# Substitutions in a minibinder against a PocR domain-containing protein

The target was a PocR domain-containing protein from Rhodospirillales.

Target sequence (possibly a single domain): MKLTDILPVEIWGAIETEANEKFGLNASVFDDDGKRVTTQKNAENPLCGAIGKSADGQTHICARSHQNISGRAKIGGTPVIGECDAGLIKISVPIFIEDEFMGSFGGCGLLPEGEEIDAFYIGKITGMAEAEIEEMGKGIETISRVKSEEVATFLADAVRGVFSEAQRAAE

Starting binder: QRFRVKGKFRDIFVPAYARALRFEGFSEELVEDVSRRLSEALADGATVDIEQDDDGESVTIEAEPVN

Modelled complex:
């Protein structure tokens, strides 16, 4: 059973678009293999775009951060709010149908208040100059802890129902 | 635009579709009506076909007669 058996791919896309427009973060739905369910191009900041175009950046920053944070959400059965290896927010909401892990709804691409991007690490992985990285990062919108919790709730509410039986049991 | 939805996913689909309709600018009156009609049509595991018009003013719901 696939996520597209539960909701049409267009509805998954609409959910991504709403989250992107409402909160300004790059929202995406991933299957249980960690692959995006939709093919639509969602808005993202230039720094994340540059990291993703780098093969090493995609592998060692974006994919690694997804595996870590979404793995924690799967194991815990609840949303995780963390930071990707570039220092930007990474939120993952696990999707369970009848206790089967089907994938995750995640969001990234904003800067947690009071934090800085890791320009040194980004440069080490991608080969970009740190000054270039910091210039790209200047336009990245910040997000408060309270707002990040609102995002996690929004993402969880977007797919309600038998979603996250473990979360219900923990209450 | 057309969708086919199984009734066992009613509790996931109906709120997700209502949210999408609101975001597209459908009136609350229409969203509430479509949600109510979908919830009823999807009851007891029934399968429905949904057609949303391109103008964003109507949604047609057809339940499968054998479910």
């Amino acid at each position: 059973m696939k996520l597209t058996d539960i909701l049409p791919v267009e509805i998954w896309g609409a959910i991504e678009t709403e989250a992107n427009e409402k909160f300004g973060l790059n929202a995406s739905v991933f299957d249980d293999d960690g692959k995006r369910v939709t093919t639509q191009k969602n808005a993202e900041n230039p720094l994340c775009g540059a990291i993703g175009k780098s093969a090493d950046g995609q592998t060692h920053i974006c994919a690694r951060s997804h595996q870590n944070i979404s793995g924690r959400a799967k194991i815990g059965g609840t949303p995780v709010i963390g930071e990707c290896d570039a220092g930007l927010i990474k939120i993952s909401v696990p999707i369970f149908i009848e206790d089967e892990f089907m994938g995750s709804f995640g969001g990234c691409g904003l800067l947690p208040e009071g934090e800085e991007i890791d320009a040194f690490y980004i440069g080490k992985i991608t080969g970009m100059a740190e000054a270039e990285i910091e210039e790209m990062g200047k336009g990245i919108e910040t997000i408060s802890r309270v707002k990040s919790e609102e995002v996690a709730t929004f993402l969880a509410d977007a797919v309600r129902g038998v979603f996250s039986e473990a979360q219900r049991a923990a209450e | 635009q057309r969708f086919r939805v199984k009734g066992k996913f009613r509790d996931i689909f109906v709120p997700a579709y209502a949210r999408a309709l609101r975001f597209e600018g459908f009136s609350e009156e229409l969203v509430e009506d479509v949600s109510r009609r979908l919830s009823e049509a999807l009851a007891d595991g029934a399968t429905v076909d949904i057609e949303q018009d391109d103008d964003g003013e109507s949604v047609t719901i057809e339940a499968e007669p054998v479910n």

Nothing was assayed, so every structure and every effect on binding here is a model's prediction.

## Mutant 1: Q1N/F3M/A20L

The substitutions replaced the binder's terminal Gln1, Phe3 in strand 1 and Ala20 in helix 1. None had assignable contacts, because the starting design could not be placed reliably on the target. The predicted affinity declined from that of the start, which remained the incumbent, or best design so far. The mutant also lacked a dependable pose, leaving the decline unexplained.

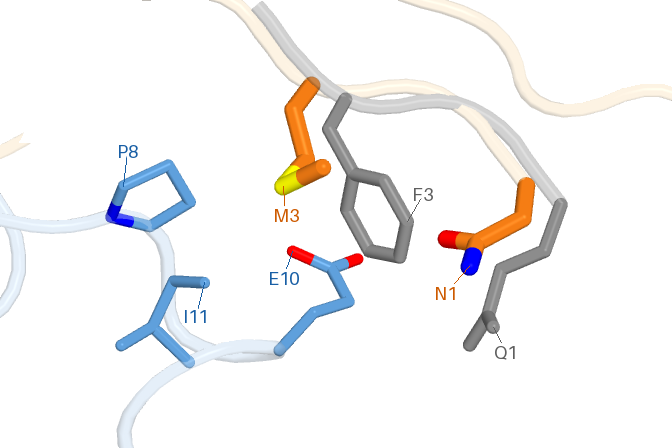
F3M and Q1N, with old side chains in gray, new ones in orange, and target Pro8, Glu10 and Ile11 in blue. Throughout, dashed lines are the polar contacts of just the one model drawn; a bond that most other predictions lack is treated as absent in the text.

## Mutant 2: F3H/F9Y

Binder Phe3 and the loop residue Phe9, neither with known partners, became more polar aromatics. With F3H/F9Y, the computed affinity fell. No trustworthy complex emerged to show why.

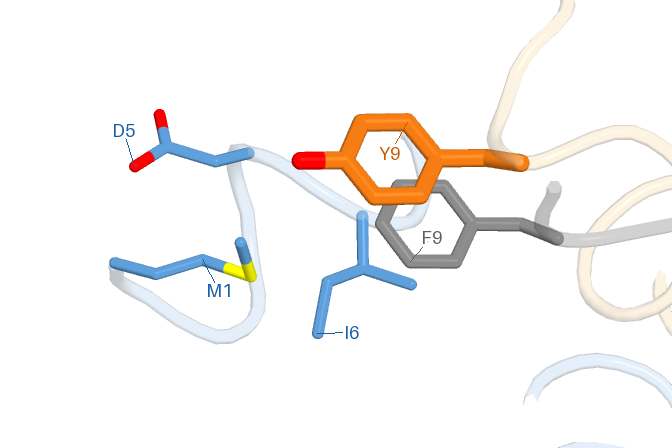
F9Y beside target Met1, Asp5 and Ile6.

## Mutant 3: F3K/R19M

This pair added a positive charge to strand 1 of the unplaced binder and removed one from helix 1. According to the structural model, it decreased binding. The placement stayed uncertain, so no contact could be blamed.

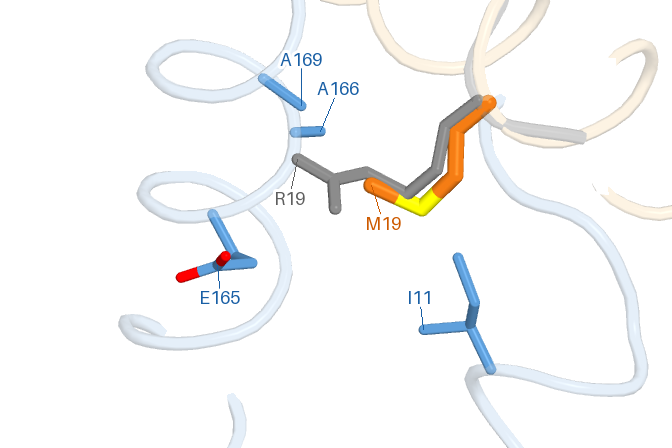
R19M in an overlay with target Ile11, Glu165, Ala166 and Ala169.

## Mutant 4: F3H/R19E

The same two binder residues, still without defined contacts, became histidine and glutamate, reversing the charge at position 19. Binding was likely to be poorer with these substitutions. Again there was no settled interface to interpret.

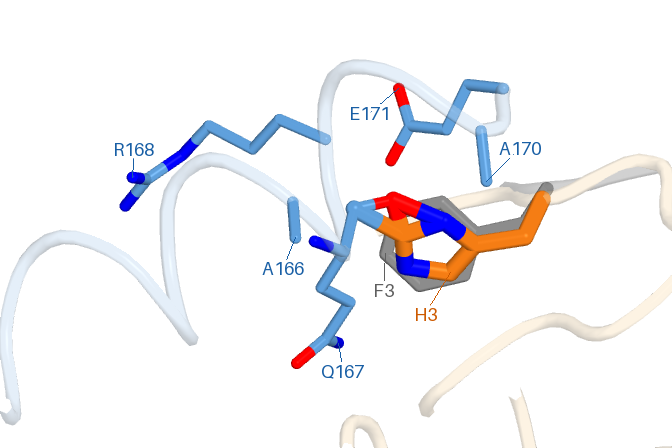
F3H in an overlay with target Ala166, Gln167, Arg168 and Ala170.

## Mutant 5: Q1N/I12Y/P15S

Alongside the terminal substitution, binder Ile12 and Pro15 in helix 1, neither with established partners, became tyrosine and serine. The predicted affinity showed a large improvement, and this mutant became the incumbent.

The binder now adopted a well-defined pose. Tyr12 lay against target Ile6, Ile97, Val162, Phe163 and Ala166, Ser15 met target Val162, and Asn1 made no consistent contact. The aromatic ring plausibly filled this hydrophobic patch better than isoleucine, while removing proline may have steadied the helix by restoring a backbone hydrogen bond. Their contributions were not separated.

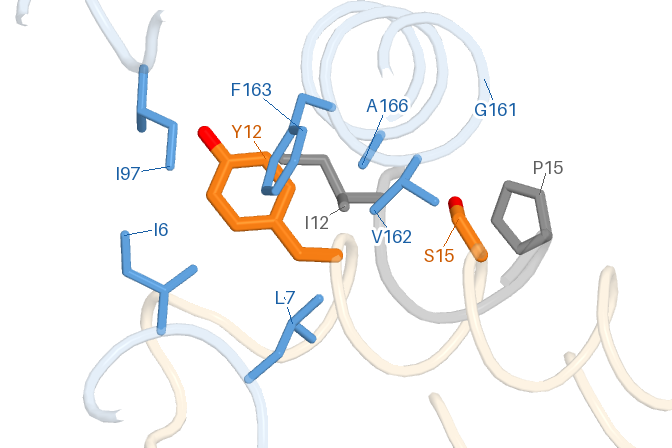
I12Y and P15S among target Ile6, Ile97, Val162, Phe163 and Ala166.

## Mutant 6: F13M/R19M

Binder Phe13 had rested on target Leu7, Pro8 and Ile11, while Arg19 formed a salt bridge with target Glu18 and touched Ala158. With methionine at both positions, the modelled affinity fell sharply. The defined pose disappeared. Methionine offers neither a flat ring nor a charge, so either loss could have mattered.

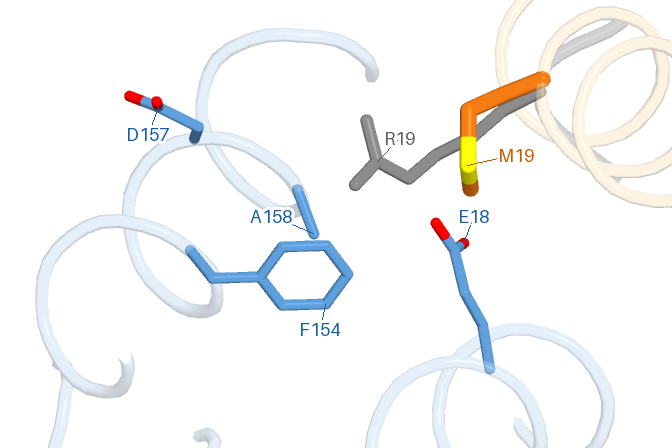
R19M overlaid near target Glu18, Phe154, Asp157 and Ala158.

## Mutant 7: D11Q/R19H

These helix 1 substitutions replaced Asp11, which touched target Ala166, and Arg19, the partner of target Glu18. According to the model, they greatly decreased binding. No reliable placement remained. Histidine is shorter than arginine and mostly neutral, so it probably could not sustain the salt bridge, though D11Q may also have contributed.

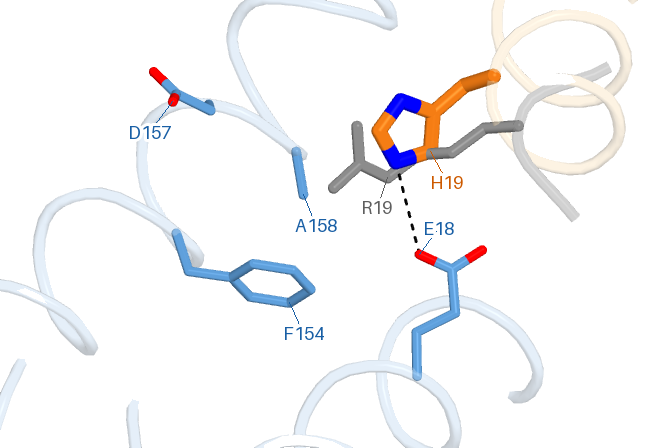
R19H with target Glu18, Phe154, Asp157 and Ala158.

## Mutant 8: S15F/F23R

Binder Ser15 had sat against target Val162, and Phe23, farther along helix 1, against target Glu18 and Glu21. With S15F/F23R, binding was expected to be far poorer. The complex became uncertain. Arginine might seem suited to two glutamates, but the old ring may have been using their aliphatic stems, and phenylalanine at 15 may have crowded the interface.

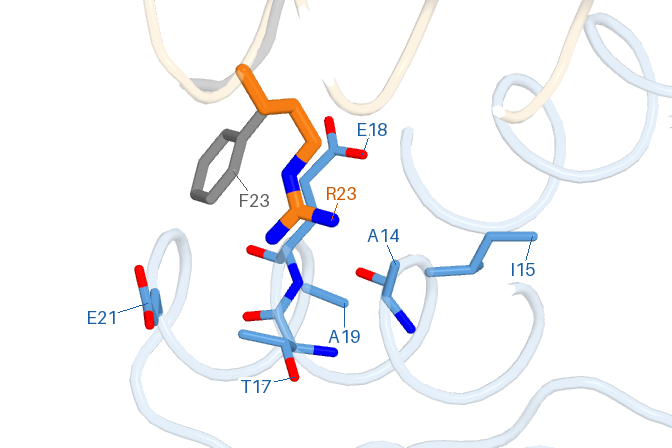
F23R overlaid near target Ala14, Thr17, Glu18 and Glu21.

## Mutant 9: F9M/D11E

The binder's loop residue Phe9 had covered target Asp5 and Ile6, and Asp11 had met target Ala166. The predicted affinity for F9M/D11E showed a steep decline from the incumbent. Although both substitutions were fairly conservative, the model no longer settled on a pose. Ring shape at 9 or side-chain length at 11 may have mattered.

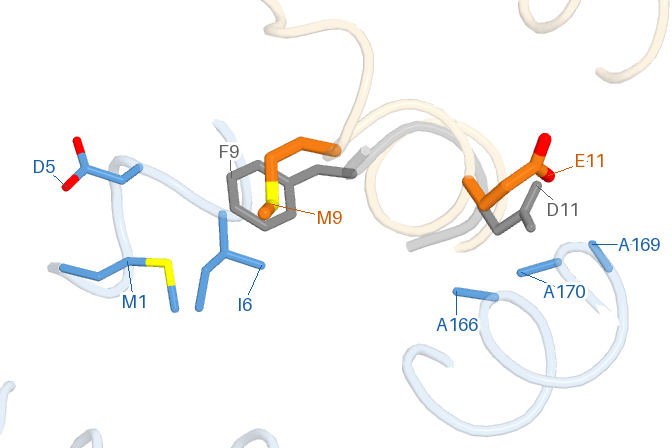
F9M and D11E with target Asp5, Ile6, Ala166 and Ala170.

## Mutant 10: S15W/A16W

Binder Ser15 and Ala16 both lay against target Val162. With tryptophan at each, the computed affinity dropped heavily. No credible pose survived, most likely because two large indoles could not fit where the binder and target helices approached closely.

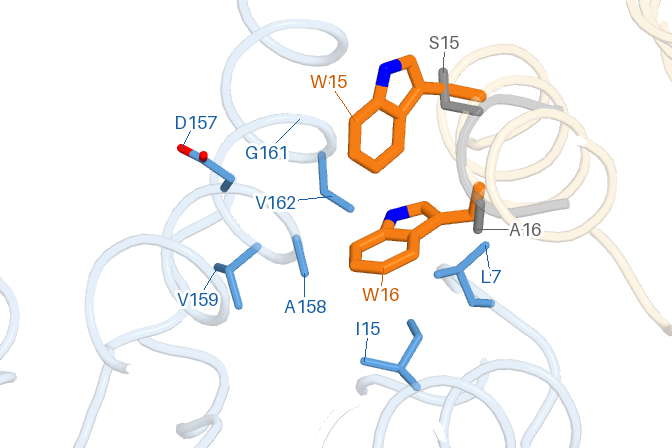
S15W and A16W near target Ala158, Gly161 and Val162.

## Mutant 11: F13L/R19M

Leucine replaced the binder ring that touched target Leu7, Pro8 and Ile11, and methionine again replaced the arginine paired with target Glu18. The model indicated much weaker binding. As in mutant 6, the placement was unresolved. Because both mutants carried R19M, neither showed whether position 13 alone could accept a nonaromatic residue.

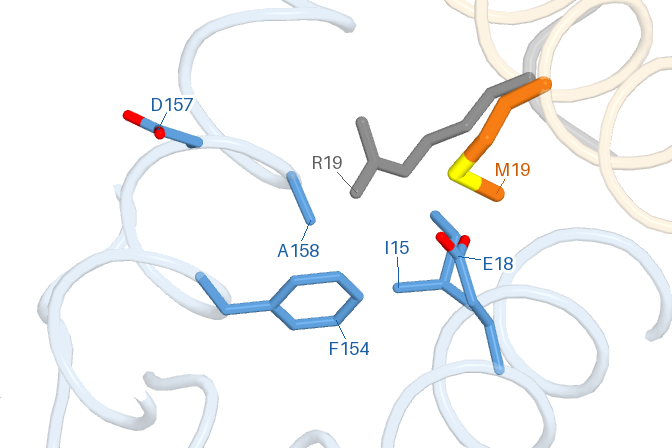
R19M overlaid beside target Ile15, Glu18, Phe154 and Ala158.

## Mutant 12: F3L/F23V

Binder Phe3 had contacted target Pro8 and Ile11, and Phe23 target Glu18 and Glu21. With leucine and valine in their places, binding was likely to be much poorer. The mutant could not be positioned with confidence. Valine has little reach and is a poor helix former, which could explain the result, but F3L could not be excluded.

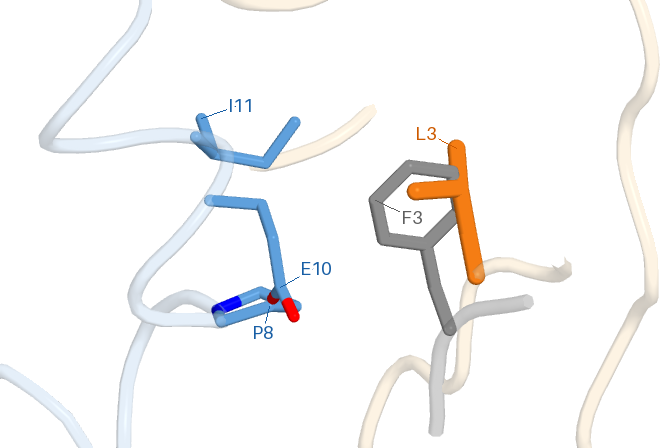
F3L overlaid near target Pro8, Glu10 and Ile11.

## Mutant 13: Y12H/S15H/R19K

This mutant altered binder Tyr12 in the hydrophobic patch around target Phe163, Ser15 beside target Val162, and Arg19 opposite target Glu18. The predicted affinity declined greatly from the incumbent. There was no clear pose, even though lysine kept the charge. Histidine may have been too small and polar at 12, yet too bulky at 15.

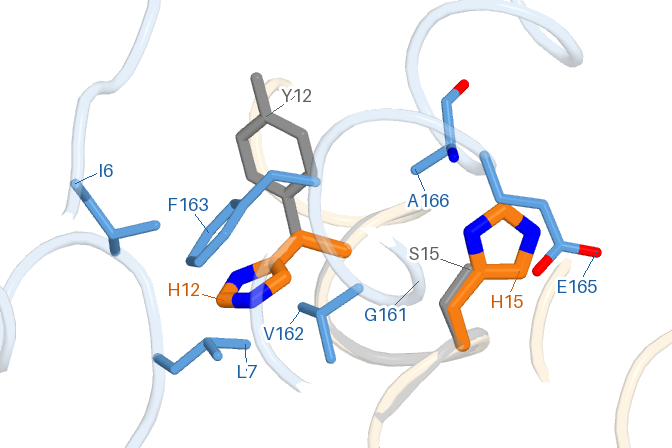
Y12H and S15H overlaid among target Ile6, Gly161, Val162 and Phe163.

## Mutant 14: D11E/R19Q

Binder Asp11, next to target Ala166, was lengthened, and Arg19, bridged to target Glu18, was neutralized. With D11E/R19Q, the modelled affinity fell a long way. The binding geometry became indeterminate. Glutamine cannot form a salt bridge, although D11E also appeared in mutant 9 and may have carried its own cost.

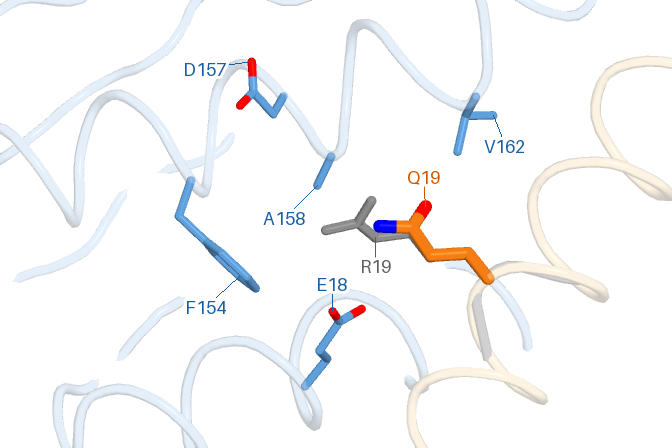
R19Q overlaid near target Glu18, Phe154, Ala158 and Val162.

## Mutant 15: F9H/A16I

Binder Phe9 had leaned on target Asp5 and Ile6, and Ala16 on target Val162. According to the structural model, F9H/A16I strongly decreased binding. No dependable complex was found. Histidine may have covered Ile6 less well, and branched isoleucine may have overfilled the space at 16.

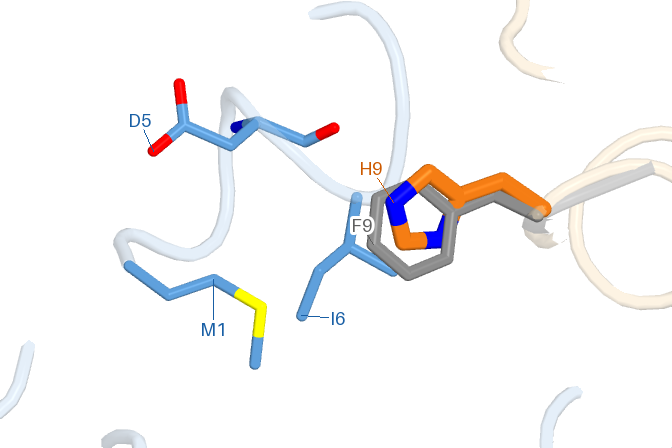
F9H overlaid beside target Met1, Asp5 and Ile6.

## Mutant 16: D11G/F23W

This pair removed the binder side chain touching target Ala166 and enlarged the ring lying on target Glu18 and Glu21. Binding was expected to be far poorer. The pose was again uncertain. Glycine could have loosened helix 1, or tryptophan could have fitted badly.

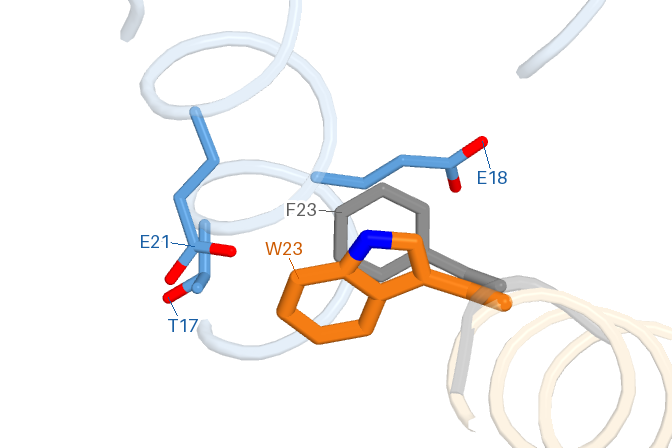
F23W overlaid near target Thr17, Glu18 and Glu21.

## Mutant 17: Y12F/S15A/A16R

Binder Tyr12, Ser15 and Ala16 all touched target Val162, with Tyr12 also spanning the surrounding patch. The first two lost their hydroxyls and the third became arginine. The predicted affinity showed a large decline, and no convincing pose remained. A long, charged residue forced against a hydrophobic surface seemed the likeliest cause, though it was not tested alone.

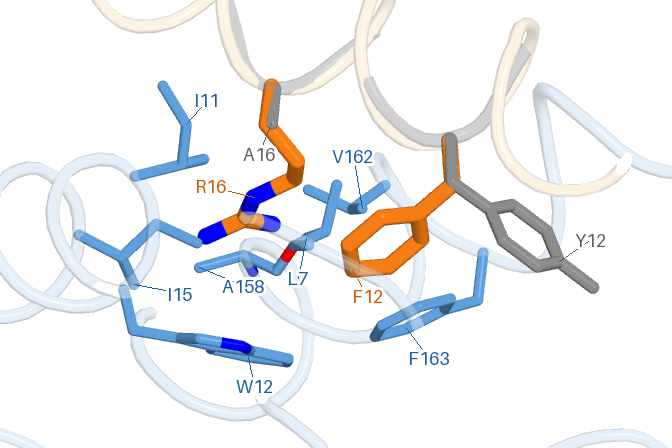
Y12F and A16R overlaid among target Leu7, Ile11, Ile15, Val162 and Phe163.

## Mutant 18: F3M/Q52V

Binder Phe3 had rested on target Pro8 and Ile11, whereas Gln52 in strand 2 had no lasting target contact. With F3M/Q52V, the computed affinity rose, and both substitutions entered the incumbent.

Met3 kept both contacts and also reached target Glu10. Val52 made no regular contact, and binder Tyr12 lost its packing against target Val162. Flexible methionine may have followed the surface better, while valine may have stabilized its strand, so neither earned sole credit. F3M had also appeared in mutant 1, but with different partners and before the binder had a defined pose.

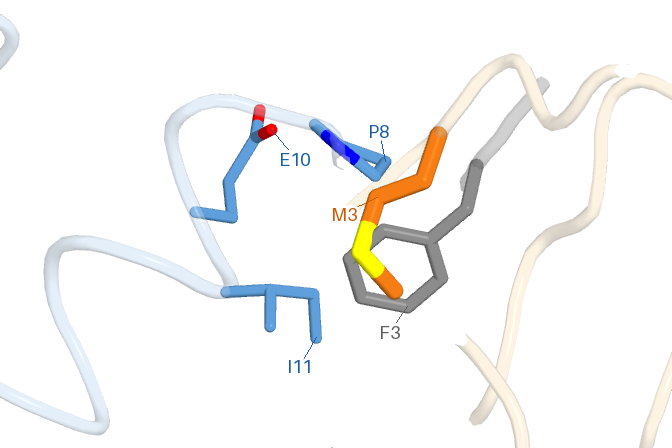
F3M beside target Pro8, Glu10 and Ile11.

## Mutant 19: R4V/S15A

Binder Arg4 in strand 1 only grazed target Pro8. In the incumbent, Ser15 touched target Val162 and hydrogen-bonded to the backbone of Gly161. According to the model, R4V/S15A increased binding, and both substitutions were kept.

Val4 still only brushed Pro8. Ala15 gave up the hydrogen bond but stayed against Val162, and binder Tyr12 picked up packing with target Ile97, a contact also seen in mutant 5. Alanine's preference for helices and valine's for strands may have outweighed the lost bond. The result also suggested that S15A had not been the main problem in mutant 17.

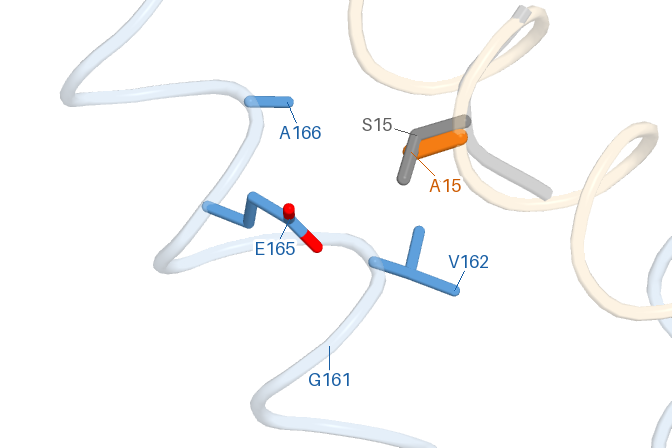
S15A near target Gly161, Val162, Glu165 and Ala166.

## The resulting design

Mutant 19 was the best overall, with far stronger predicted binding than the start and a confidently modelled interface. It carried Q1N/F3M/R4V/I12Y/P15A/Q52V.

Final binder: NRMVVKGKFRDYFVAAYARALRFEGFSEELVEDVSRRLSEALADGATVDIEVDDDGESVTIEAEPVN

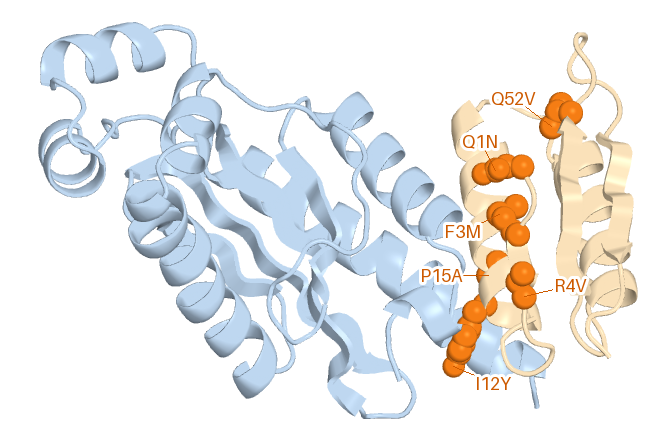
The whole complex, with the target in pale blue, the binder in pale orange and side chains that differ from the start as orange spheres.

## What this target wants from a binder

The predictions favored an interface carried by helix 1, with a large aromatic at binder position 12. In the final model, Tyr12 touched target Ile6, Leu7, Ile97, Phe163, Ala166 and once more Val162, and hydrogen-bonded to Gln167. Small, helix-friendly residues were favored at 15 and 16, facing target Val162.

Around that center, the favored binder kept Phe9 on target Asp5 and Ile6, Asp11 on Ala166, Phe13 on Leu7, Pro8 and Ile11, and Phe23 on Glu18 and Glu21. Its Arg19 supplied the salt bridge to target Glu18, and its Met3 covered target Pro8, Glu10 and Ile11.

The predictions disfavored designs with proline at 15, bulk at 15 or 16, or replacements for Asp11, Arg19 or those three phenylalanines. Every mutant combined substitutions, so these preferences for individual positions remained inferences.